Reading side-chain swaps in a nanobody against a Blautia DUF3848 protein

The target, a DUF3848 domain-containing protein from Blautia: MGVKQDYLMRMINDIVRGLALVLTGKKEVRYELPQEQERTEEENLYARILEMADRGEINEAENILLGDFPENTPDYGIMVADFYQHLDEFDDDFLEEHDYSREEILEGLESLAEEYGLTES

The starting nanobody: EVQLVESGGGLVQPGGSLTLSCAASGSNFSDLDMAWYRQAPGKKRELVAGITTLGLSVYMDSVKGRFTISRDNAKNSVYLQMNSLRAEDTAVYYCAALDIDLYEFDYWGQGTLVTVSS

A model of the two together, with the target as the first chain:
Amino acid sequence: MGVKQDYLMRMINDIVRGLALVLTGKKEVRYELPQEQERTEEENLYARILEMADRGEINEAENILLGDFPENTPDYGIMVADFYQHLDEFDDDFLEEHDYSREEILEGLESLAEEYGLTES
Amino acid sequence: EVQLVESGGGLVQPGGSLTLSCAASGSNFSDLDMAWYRQAPGKKRELVAGITTLGLSVYMDSVKGRFTISRDNAKNSVYLQMNSLRAEDTAVYYCAALDIDLYEFDYWGQGTLVTVSS
């Protein structure tokens, strides 16, 4: 892993910790899906979005989550933070093969952080 | 392990300003997320502001625009600049630290009293 990718991973993790603090008041920010039969319609959609990303349909998954997701979804910010953490678990080769990048993960998290008022000092 | 010492508390009039400082020792400060919490009598302790190891800041809504958190890694210190103070800001202010490598541990100072009164 190169020096540039090390900095990207550090920056991503830093934003995630900041988002965790503002969104949950805790050290982590993850969305835990209930068992399949207990899921809401929004949670079923999110599960499909994660499956899409796992198959390599990353841009398509991101577009649905950010552009076509139901309005007023409870804990939507936590879902988006969880999604980018899910993407961050992929290695660089998988991201690149599927027309995506670690820089795009950072950009997504920066946008989310800005929405919730996080600022750089 | 990590020791945190707050300073800078005191009595101030509404609309005034105050700077809180927190000095850390006993660990690598650059690996600590830092935060200020406050607790007014009869209320739960609440987050005021936080700053990550890379300098990303977060604020509770009621202090945004009035308070600024900052850190100085060379001095192992975190600061809270408090402007436009209100009576509602009266509380004991606590410095807190989170080691990013240790999931379950929090470190706390003993607190410094800020009183905003006419």
């Amino acid at each position: 892993m190169g020096v540039k990718q090390d900095y990207l991973m550090r920056m991503i993790n830093d934003i995630v910790r900041g988002l965790a603090l503002v969104l949950t008041g805790k050290k982590e920010v993850r969305y835990e899906l209930p068992q399949e039969q207990e899921r809401t319609e929004e949670e079923n959609l999110y599960a499909r979005i994660l499956e899409m990303a796992d198959r390599g349909e990353i841009n398509e998954a991101e577009n649905i989550l950010l552009g076509d997701f139901p309005e007023n979804t409870p804990d939507y910010g936590i879902m988006v933070a969880d999604f980018y953490q899910h993407l961050d678990e992929f290695d660089d080769d998988f991201l690149e093969e599927h027309d995506y990048s670690r820089e795009e993960i950072l950009e997504g998290l920066e946008s989310l952080a800005e929405e919730y008022g996080l600022t750089e000092s | 392990e990590v020791q945190l010492v707050e300073s800078g508390g005191g009595l101030v009039q509404p609309g005034g300003s105050l700077t809180l400082s927190c000095a850390a020792s006993g660990s690598n400060f650059s690996d600590l997320d830092m935060a200020w919490y406050r607790q007014a009598p009869g209320k739960k302790r609440e987050l005021v502001a936080g700053i990550t190891t890379l300098g990303l800041s977060v604020y509770m809504d009621s202090v945004k625009g009035r308070f600024t958190i900052s850190r100085d890694n060379a001095k192992n210190s975190v600061y809270l600049q408090m402007n436009s103070l209100r009576a509602e800001d009266t509380a004991v202010y606590y410095c807190a630290a989170l080691d990013i490598d240790l999931y379950e541990f929090d470190y706390w100072g003993q607190g410094t009293l800020v009183t905003v009164s006419s």

The site combines a helical stretch of the target, from Arg10 to Val22, with the loop around Lys27 and the tail ending at Ser121. The nanobody's CDR2 loop meets target Asp14 and runs alongside the tail, CDR1 reaches target Arg17, and CDR3 lies against target Arg17, Lys27 and Glu28. All structures and outcomes here come from a structural model, so they are plausible predictions that no measurement has checked.

Each candidate makes one swap in the incumbent, the best nanobody so far, which is at first the starting design.

What happens with valine in place of Leu56, in the binder's CDR2?

Prediction: The candidate scores far below the incumbent. Leucine rests against target Ile15, Leu118 and Thr119, spanning helix and tail, whereas valine reaches only Leu118. Binder Ser57 also loses its hydrogen bond to target Ser121, and a new one from binder Lys64 to the backbone of target Tyr116 evidently does not compensate.

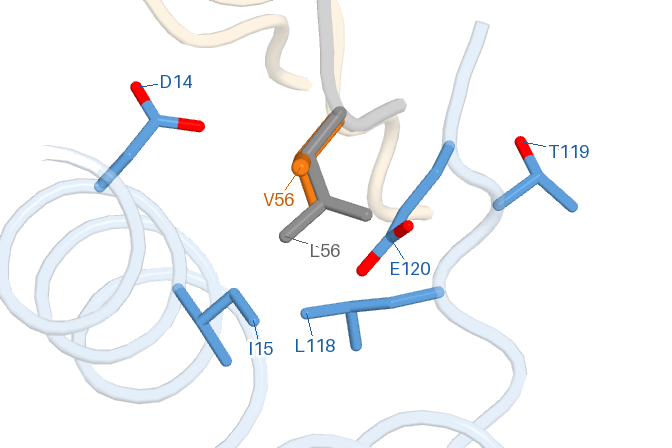
Valine (orange) in place of Leu56 (gray), with target Asp14, Ile15, Leu118, Thr119 and Glu120 in blue. In every panel, a dashed line is a polar contact in that particular model; the discussion ignores those that don't recur across predictions.

How does asparagine fare in place of Asp33, in CDR1?

Prediction: Predicted affinity is lower. Aspartate forms a salt bridge with target Arg17, while neutral asparagine only lies against it. Binder Thr53 loses its hydrogen bond to that arginine too, and binder Leu56 slips off the tail. The salt bridge seems worth more than relief from the like charge of nearby target Asp14.

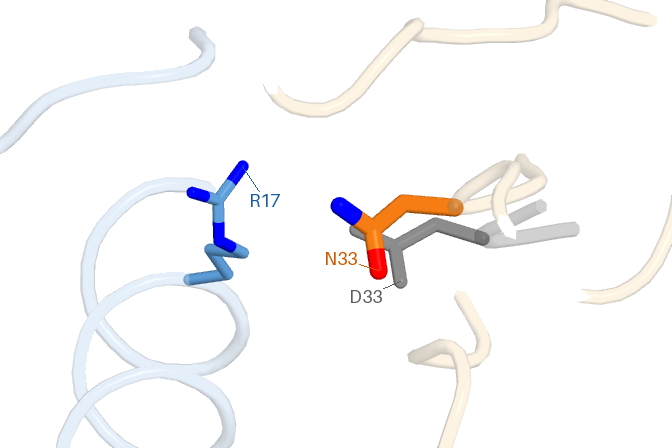
Asparagine in place of Asp33, beside target Arg17.

What does leucine do in place of Thr52, in CDR2?

Prediction: The swap is computed to be strongly unfavorable. Threonine sits against target Asp14 and hydrogen-bonds to it. The candidate cannot be placed reliably, so its contacts are unknown, but a larger side chain with no hydroxyl is plausibly a poor neighbor for that carboxylate.

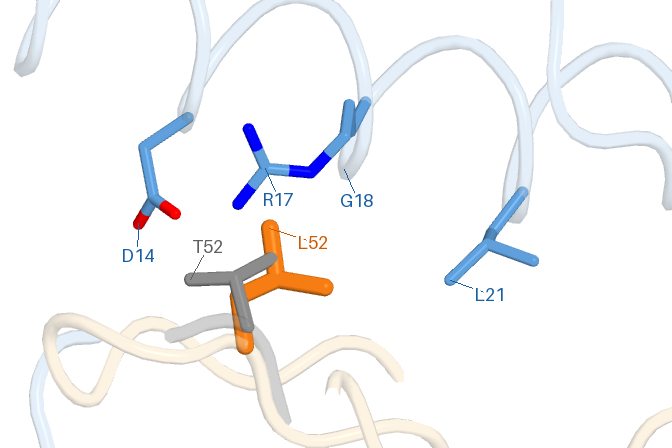
Leucine in place of Thr52, with target Asp14, Arg17, Gly18 and Leu21.

And leucine in place of Asp106, in CDR3?

Prediction: The candidate scores about level with the incumbent and is not kept. Neither side chain makes a lasting contact with the target in this comparison, which may be why removing a charge matters so little.

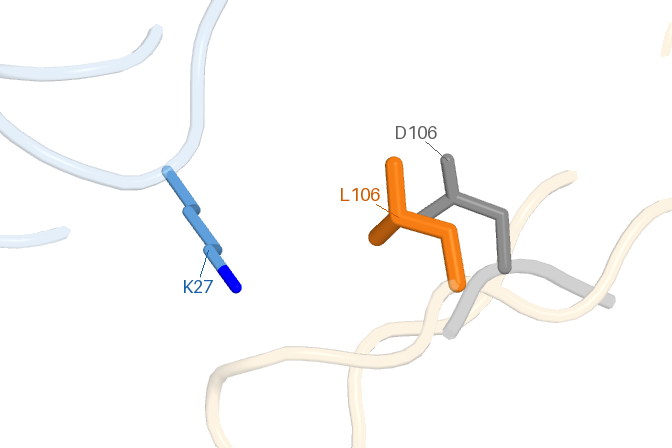
Leucine in place of Asp106, with target Lys27.

What follows from serine in place of Leu54, in CDR2?

Prediction: Predicted affinity is much lower. Leucine covers target Arg10, Met11 and Asp14 while its backbone hydrogen-bonds to Asp14. Serine offers a hydrogen bond to Asp14 but none of that cover. Binder Leu56 also trades its tail contacts for Asp14, and although binder Ser57 gains hydrogen bonds to target Thr119, they apparently cannot replace the lost nonpolar packing.

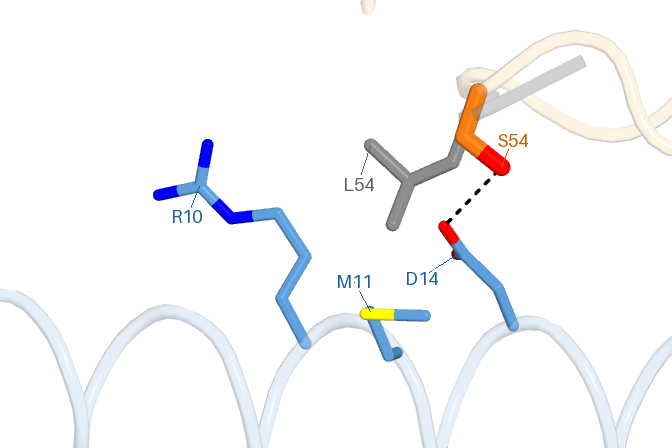
Serine in place of Leu54, with target Arg10, Met11 and Asp14.

How does isoleucine compare in place of Leu102, in CDR3?

Prediction: This candidate scores above the incumbent and replaces it, so Ile102 is carried forward. Neither isomer touches the target consistently, and the contacts do not explain the gain.

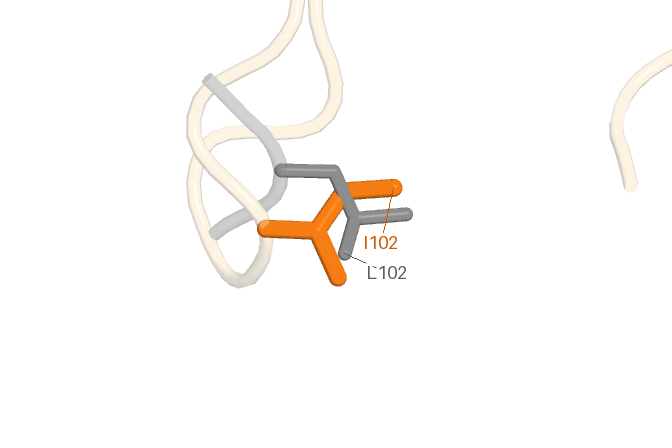
Isoleucine in place of Leu102, with no target residue near enough to draw.

What is the effect of tyrosine in place of Thr53, in CDR2?

Prediction: The candidate scores far below the incumbent. Threonine hydrogen-bonds to both Asp14 and Arg17 of the target, and with tyrosine the model finds no dependable arrangement. Tyrosine has a hydroxyl too, but carries it at the end of a large ring, probably too far out to serve the same partners.

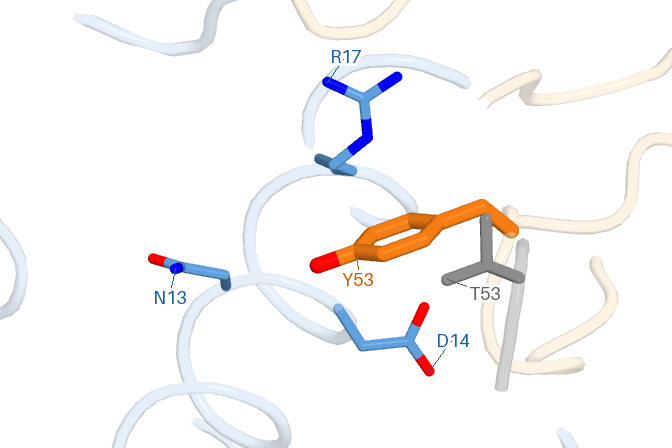
Tyrosine in place of Thr53, with target Asn13, Asp14 and Arg17.

What about isoleucine in place of Leu56, in CDR2?

Prediction: The swap is computed to be unfavorable. Isoleucine keeps target Ile15 and Leu118 but exchanges Thr119 for Asp14, and binder Lys64 again bonds to the backbone of target Tyr116. Since the two side chains are the same size, shape is the likely cause: isoleucine, like valine, branches right beside the backbone.

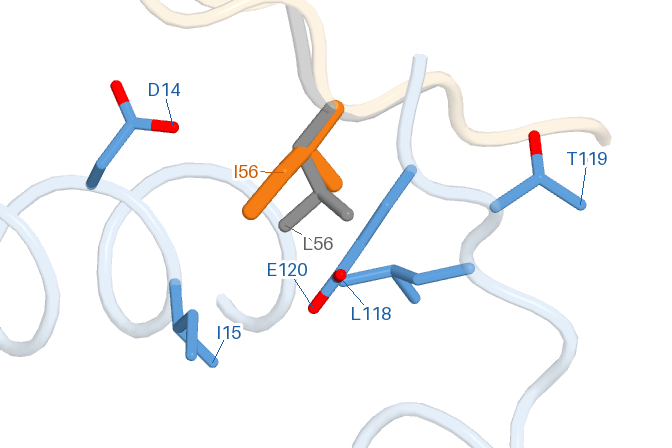
Isoleucine in place of Leu56, among target Asp14, Ile15, Leu118, Thr119 and Glu120.

How does valine do in place of Ile100, in CDR3?

Prediction: Predicted affinity is about the same, and the incumbent stays. Both residues lean on target Arg17, which suggests that isoleucine's extra carbon adds little to this contact.

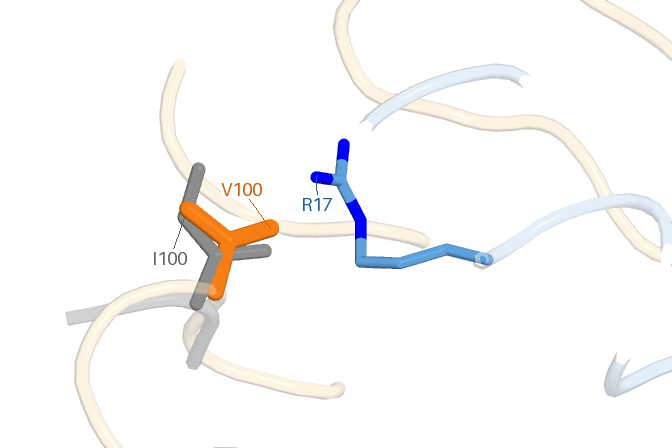
Valine in place of Ile100, beside target Arg17.

With Ile102 now in the binder, what comes of valine in place of Leu56?

Prediction: Once more the candidate scores far below the incumbent. Valine holds on to target Leu118 and gives up Ile15 and Thr119, just as before. The change in CDR3 does not appear to alter what this CDR2 position needs.

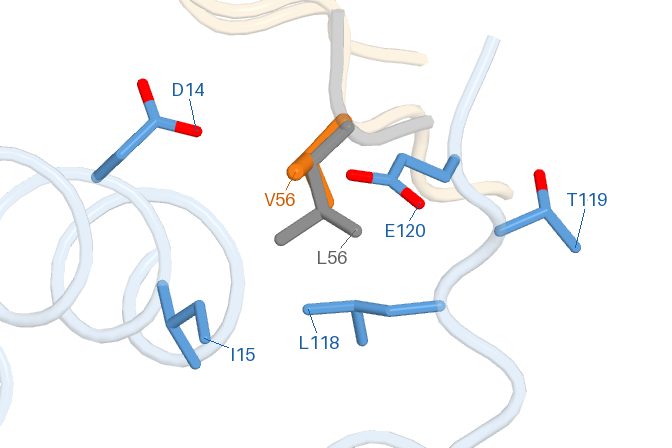
Valine in place of Leu56, with target Asp14, Ile15, Leu118, Thr119 and Glu120.

What does phenylalanine do in place of Leu54?

Prediction: Predicted affinity is lower. In this incumbent, leucine contacts target Met11 and Asp14. The ring keeps both, preserves the backbone hydrogen bond and adds target Arg10, but binder Leu56 loses target Leu118 and Thr119. Extra bulk against the helix may therefore come at the expense of the loop's fit against the tail.

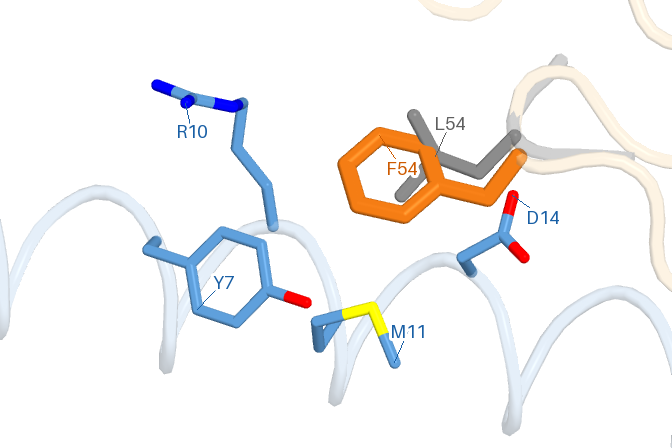
Phenylalanine in place of Leu54, with target Tyr7, Arg10, Met11 and Asp14.

How does asparagine fare in place of Gly55, in CDR2?

Prediction: The swap is computed to be roughly neutral, and glycine stays. The backbone-to-backbone hydrogen bond with target Ser121 survives, while a further bond from the glycine backbone to that serine gives way to packing. The exchange seems about even.

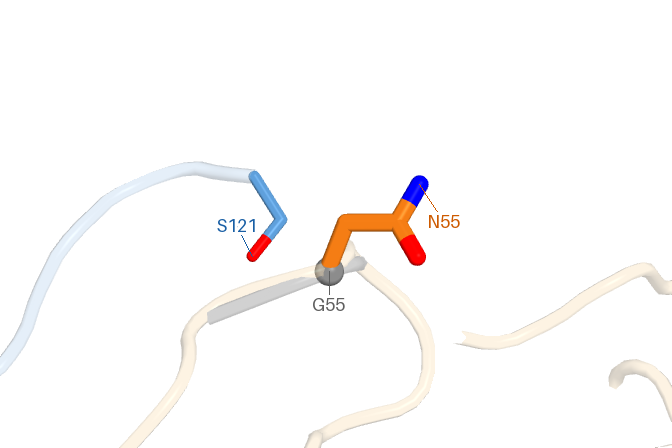
Asparagine in place of Gly55, beside target Ser121.

What happens with leucine in place of Ser57, in CDR2?

Prediction: Predicted affinity is higher, and Leu57 joins Ile102 in the incumbent. The main-chain hydrogen bond with target Thr119 remains. Serine's hydrogen bond to target Ser121 disappears, but leucine lies along both Glu120 and Ser121. Covering the tail probably pays more than a polar bond for which water can compete, even though binder Leu56 loses touch with Thr119.

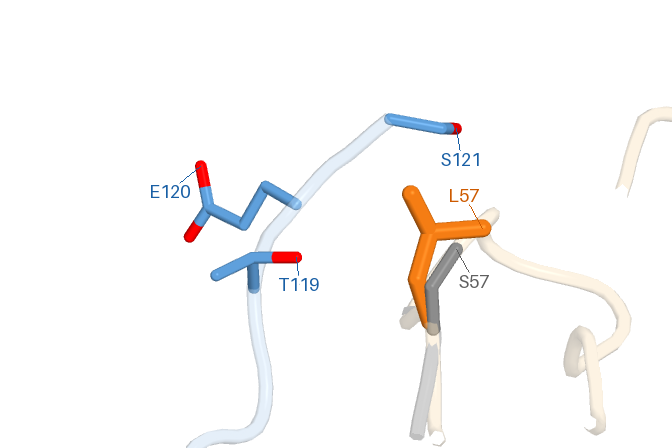
Leucine in place of Ser57, with target Thr119, Glu120 and Ser121.

What about arginine in place of Gly55?

Prediction: The candidate scores on a par with the incumbent and is set aside. Of glycine's bonds to target Ser121, arginine retains the one between the backbones, and it adds no side-chain contact. Together with the asparagine result, this suggests that the position works mainly through its backbone.

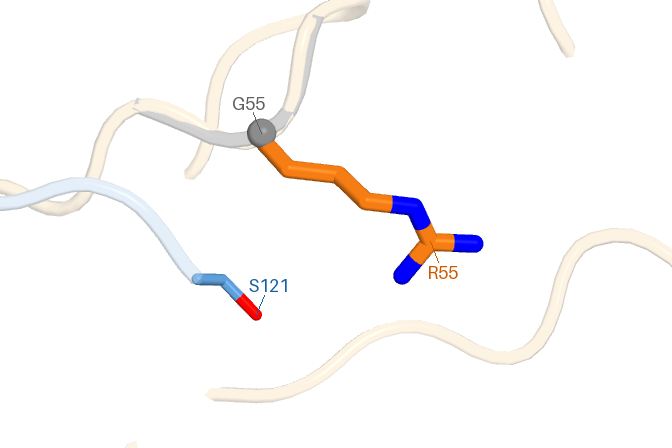
Arginine in place of Gly55, beside target Ser121.

How does threonine compare in place of Leu54?

Prediction: The swap is computed to be highly unfavorable. Threonine touches target Asp14 but loses Arg10, Met11 and the backbone hydrogen bond. Binder Thr52 also loses both its bond and its packing with Asp14. As with serine, a short polar side chain seems unable to keep this part of the loop seated on the helix.

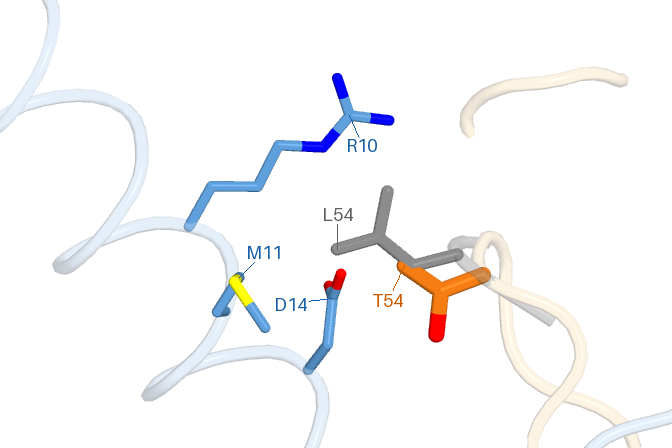
Threonine in place of Leu54, with target Arg10, Met11 and Asp14.

What follows from arginine in place of Leu57?

Prediction: The candidate scores below the incumbent. The backbone bond with target Thr119 persists and binder Leu56 regains contact there, but the packing against target Glu120 and Ser121 is gone. No salt bridge forms with Glu120, a reminder that neighboring opposite charges need not pair.

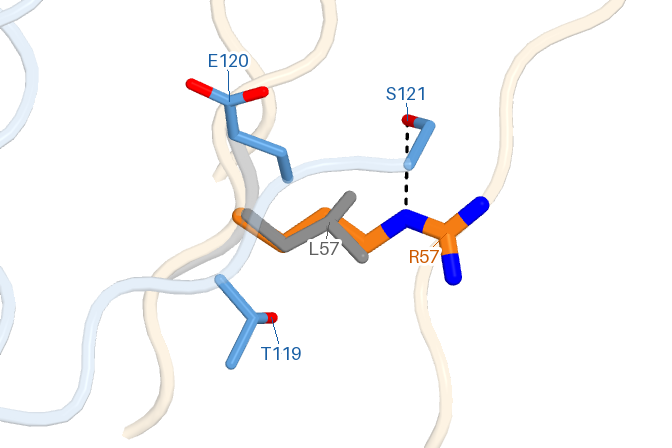
Arginine in place of Leu57, with target Thr119, Glu120 and Ser121.

What is the effect of alanine in place of Leu56?

Prediction: Predicted affinity is lower. Leucine fits against target Ile15 and Leu118, while alanine only grazes Asp14, Leu118 and Thr119. Binder Thr53 gains a backbone hydrogen bond to Asp14. The penalty is milder than valine's, albeit against a different incumbent, so lost reach is unlikely to be the whole story. Valine may suffer from both shortness and early branching.

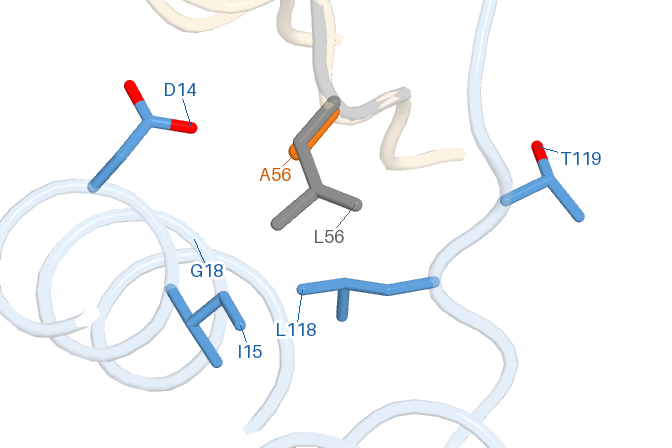
Alanine in place of Leu56, among target Asp14, Ile15, Gly18, Leu118 and Thr119.

And alanine in place of Val58, in CDR2?

Prediction: Predicted affinity is essentially unchanged, and valine stays. Valine nestles among target Gly18, Leu21, Val22 and Leu118, all of which alanine merely brushes. The contacts do not explain why loosening this hydrophobic patch costs so little, though binder Leu57 does pick up packing against target Thr119.

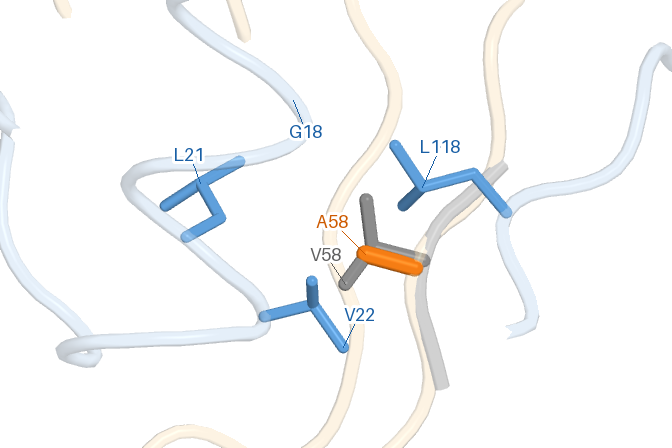
Alanine in place of Val58, with target Gly18, Leu21, Val22 and Leu118.

How does proline fare in place of Ile100, in CDR3?

Prediction: The swap is computed to be favorable and is kept. Proline rests on target Arg17 as isoleucine does, and the differences lie elsewhere. Binder Leu98 now meets target Leu21, the backbone of binder Asp99 bonds to target Lys27, and that of binder Thr53 bonds to target Asp14. Proline restricts its own backbone and may hold CDR3 in a shape that suits the site.

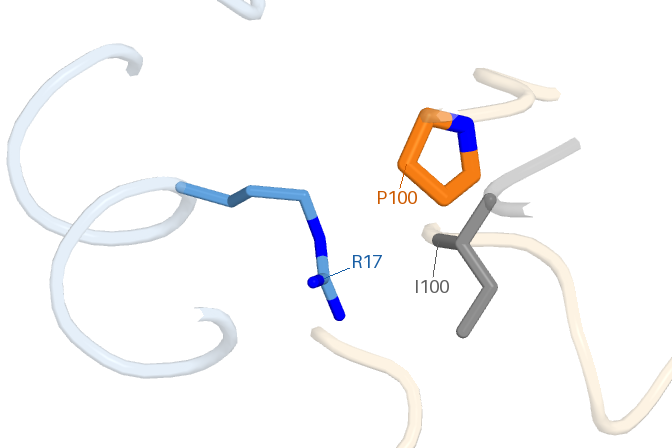
Proline in place of Ile100, beside target Arg17.

The best design of the series carries Leu57, Pro100 and Ile102. It scores far above the start, and its interface is modelled with confidence.

Its sequence: EVQLVESGGGLVQPGGSLTLSCAASGSNFSDLDMAWYRQAPGKKRELVAGITTLGLLVYMDSVKGRFTISRDNAKNSVYLQMNSLRAEDTAVYYCAALDPDIYEFDYWGQGTLVTVSS

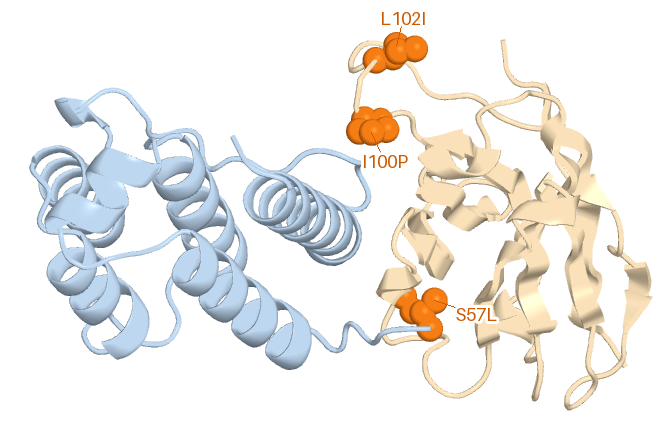
The whole final complex, with the target pale blue, the binder pale orange and the side chains that differ from the start as orange spheres.

For this target, the predictions favor a binder whose CDR2 fits closely between helix and tail. Small hydroxyl-bearing threonines at binder positions 52 and 53 serve target Asp14, while Thr53 and a negatively charged Asp33 engage target Arg17. Leucine is the preferred residue among those tried at binder position 54, over target Arg10 and Met11, at 56, between target Ile15 and Leu118, and at 57, along target Glu120 and Ser121.

In CDR3 the predictions favor proline at 100 and isoleucine at 102. In the final model this loop surrounds target Lys27 with backbone hydrogen bonds and a salt bridge from binder Asp106, although replacing that aspartate makes little difference in the starting design. Binder positions 55 and 58 tolerate the swaps tried.

The predictions argue against bulky residues at binder positions 52 and 53, loss of the charge at 33, short polar or aromatic side chains at 54, shorter or early-branching ones at 56, and arginine at 57.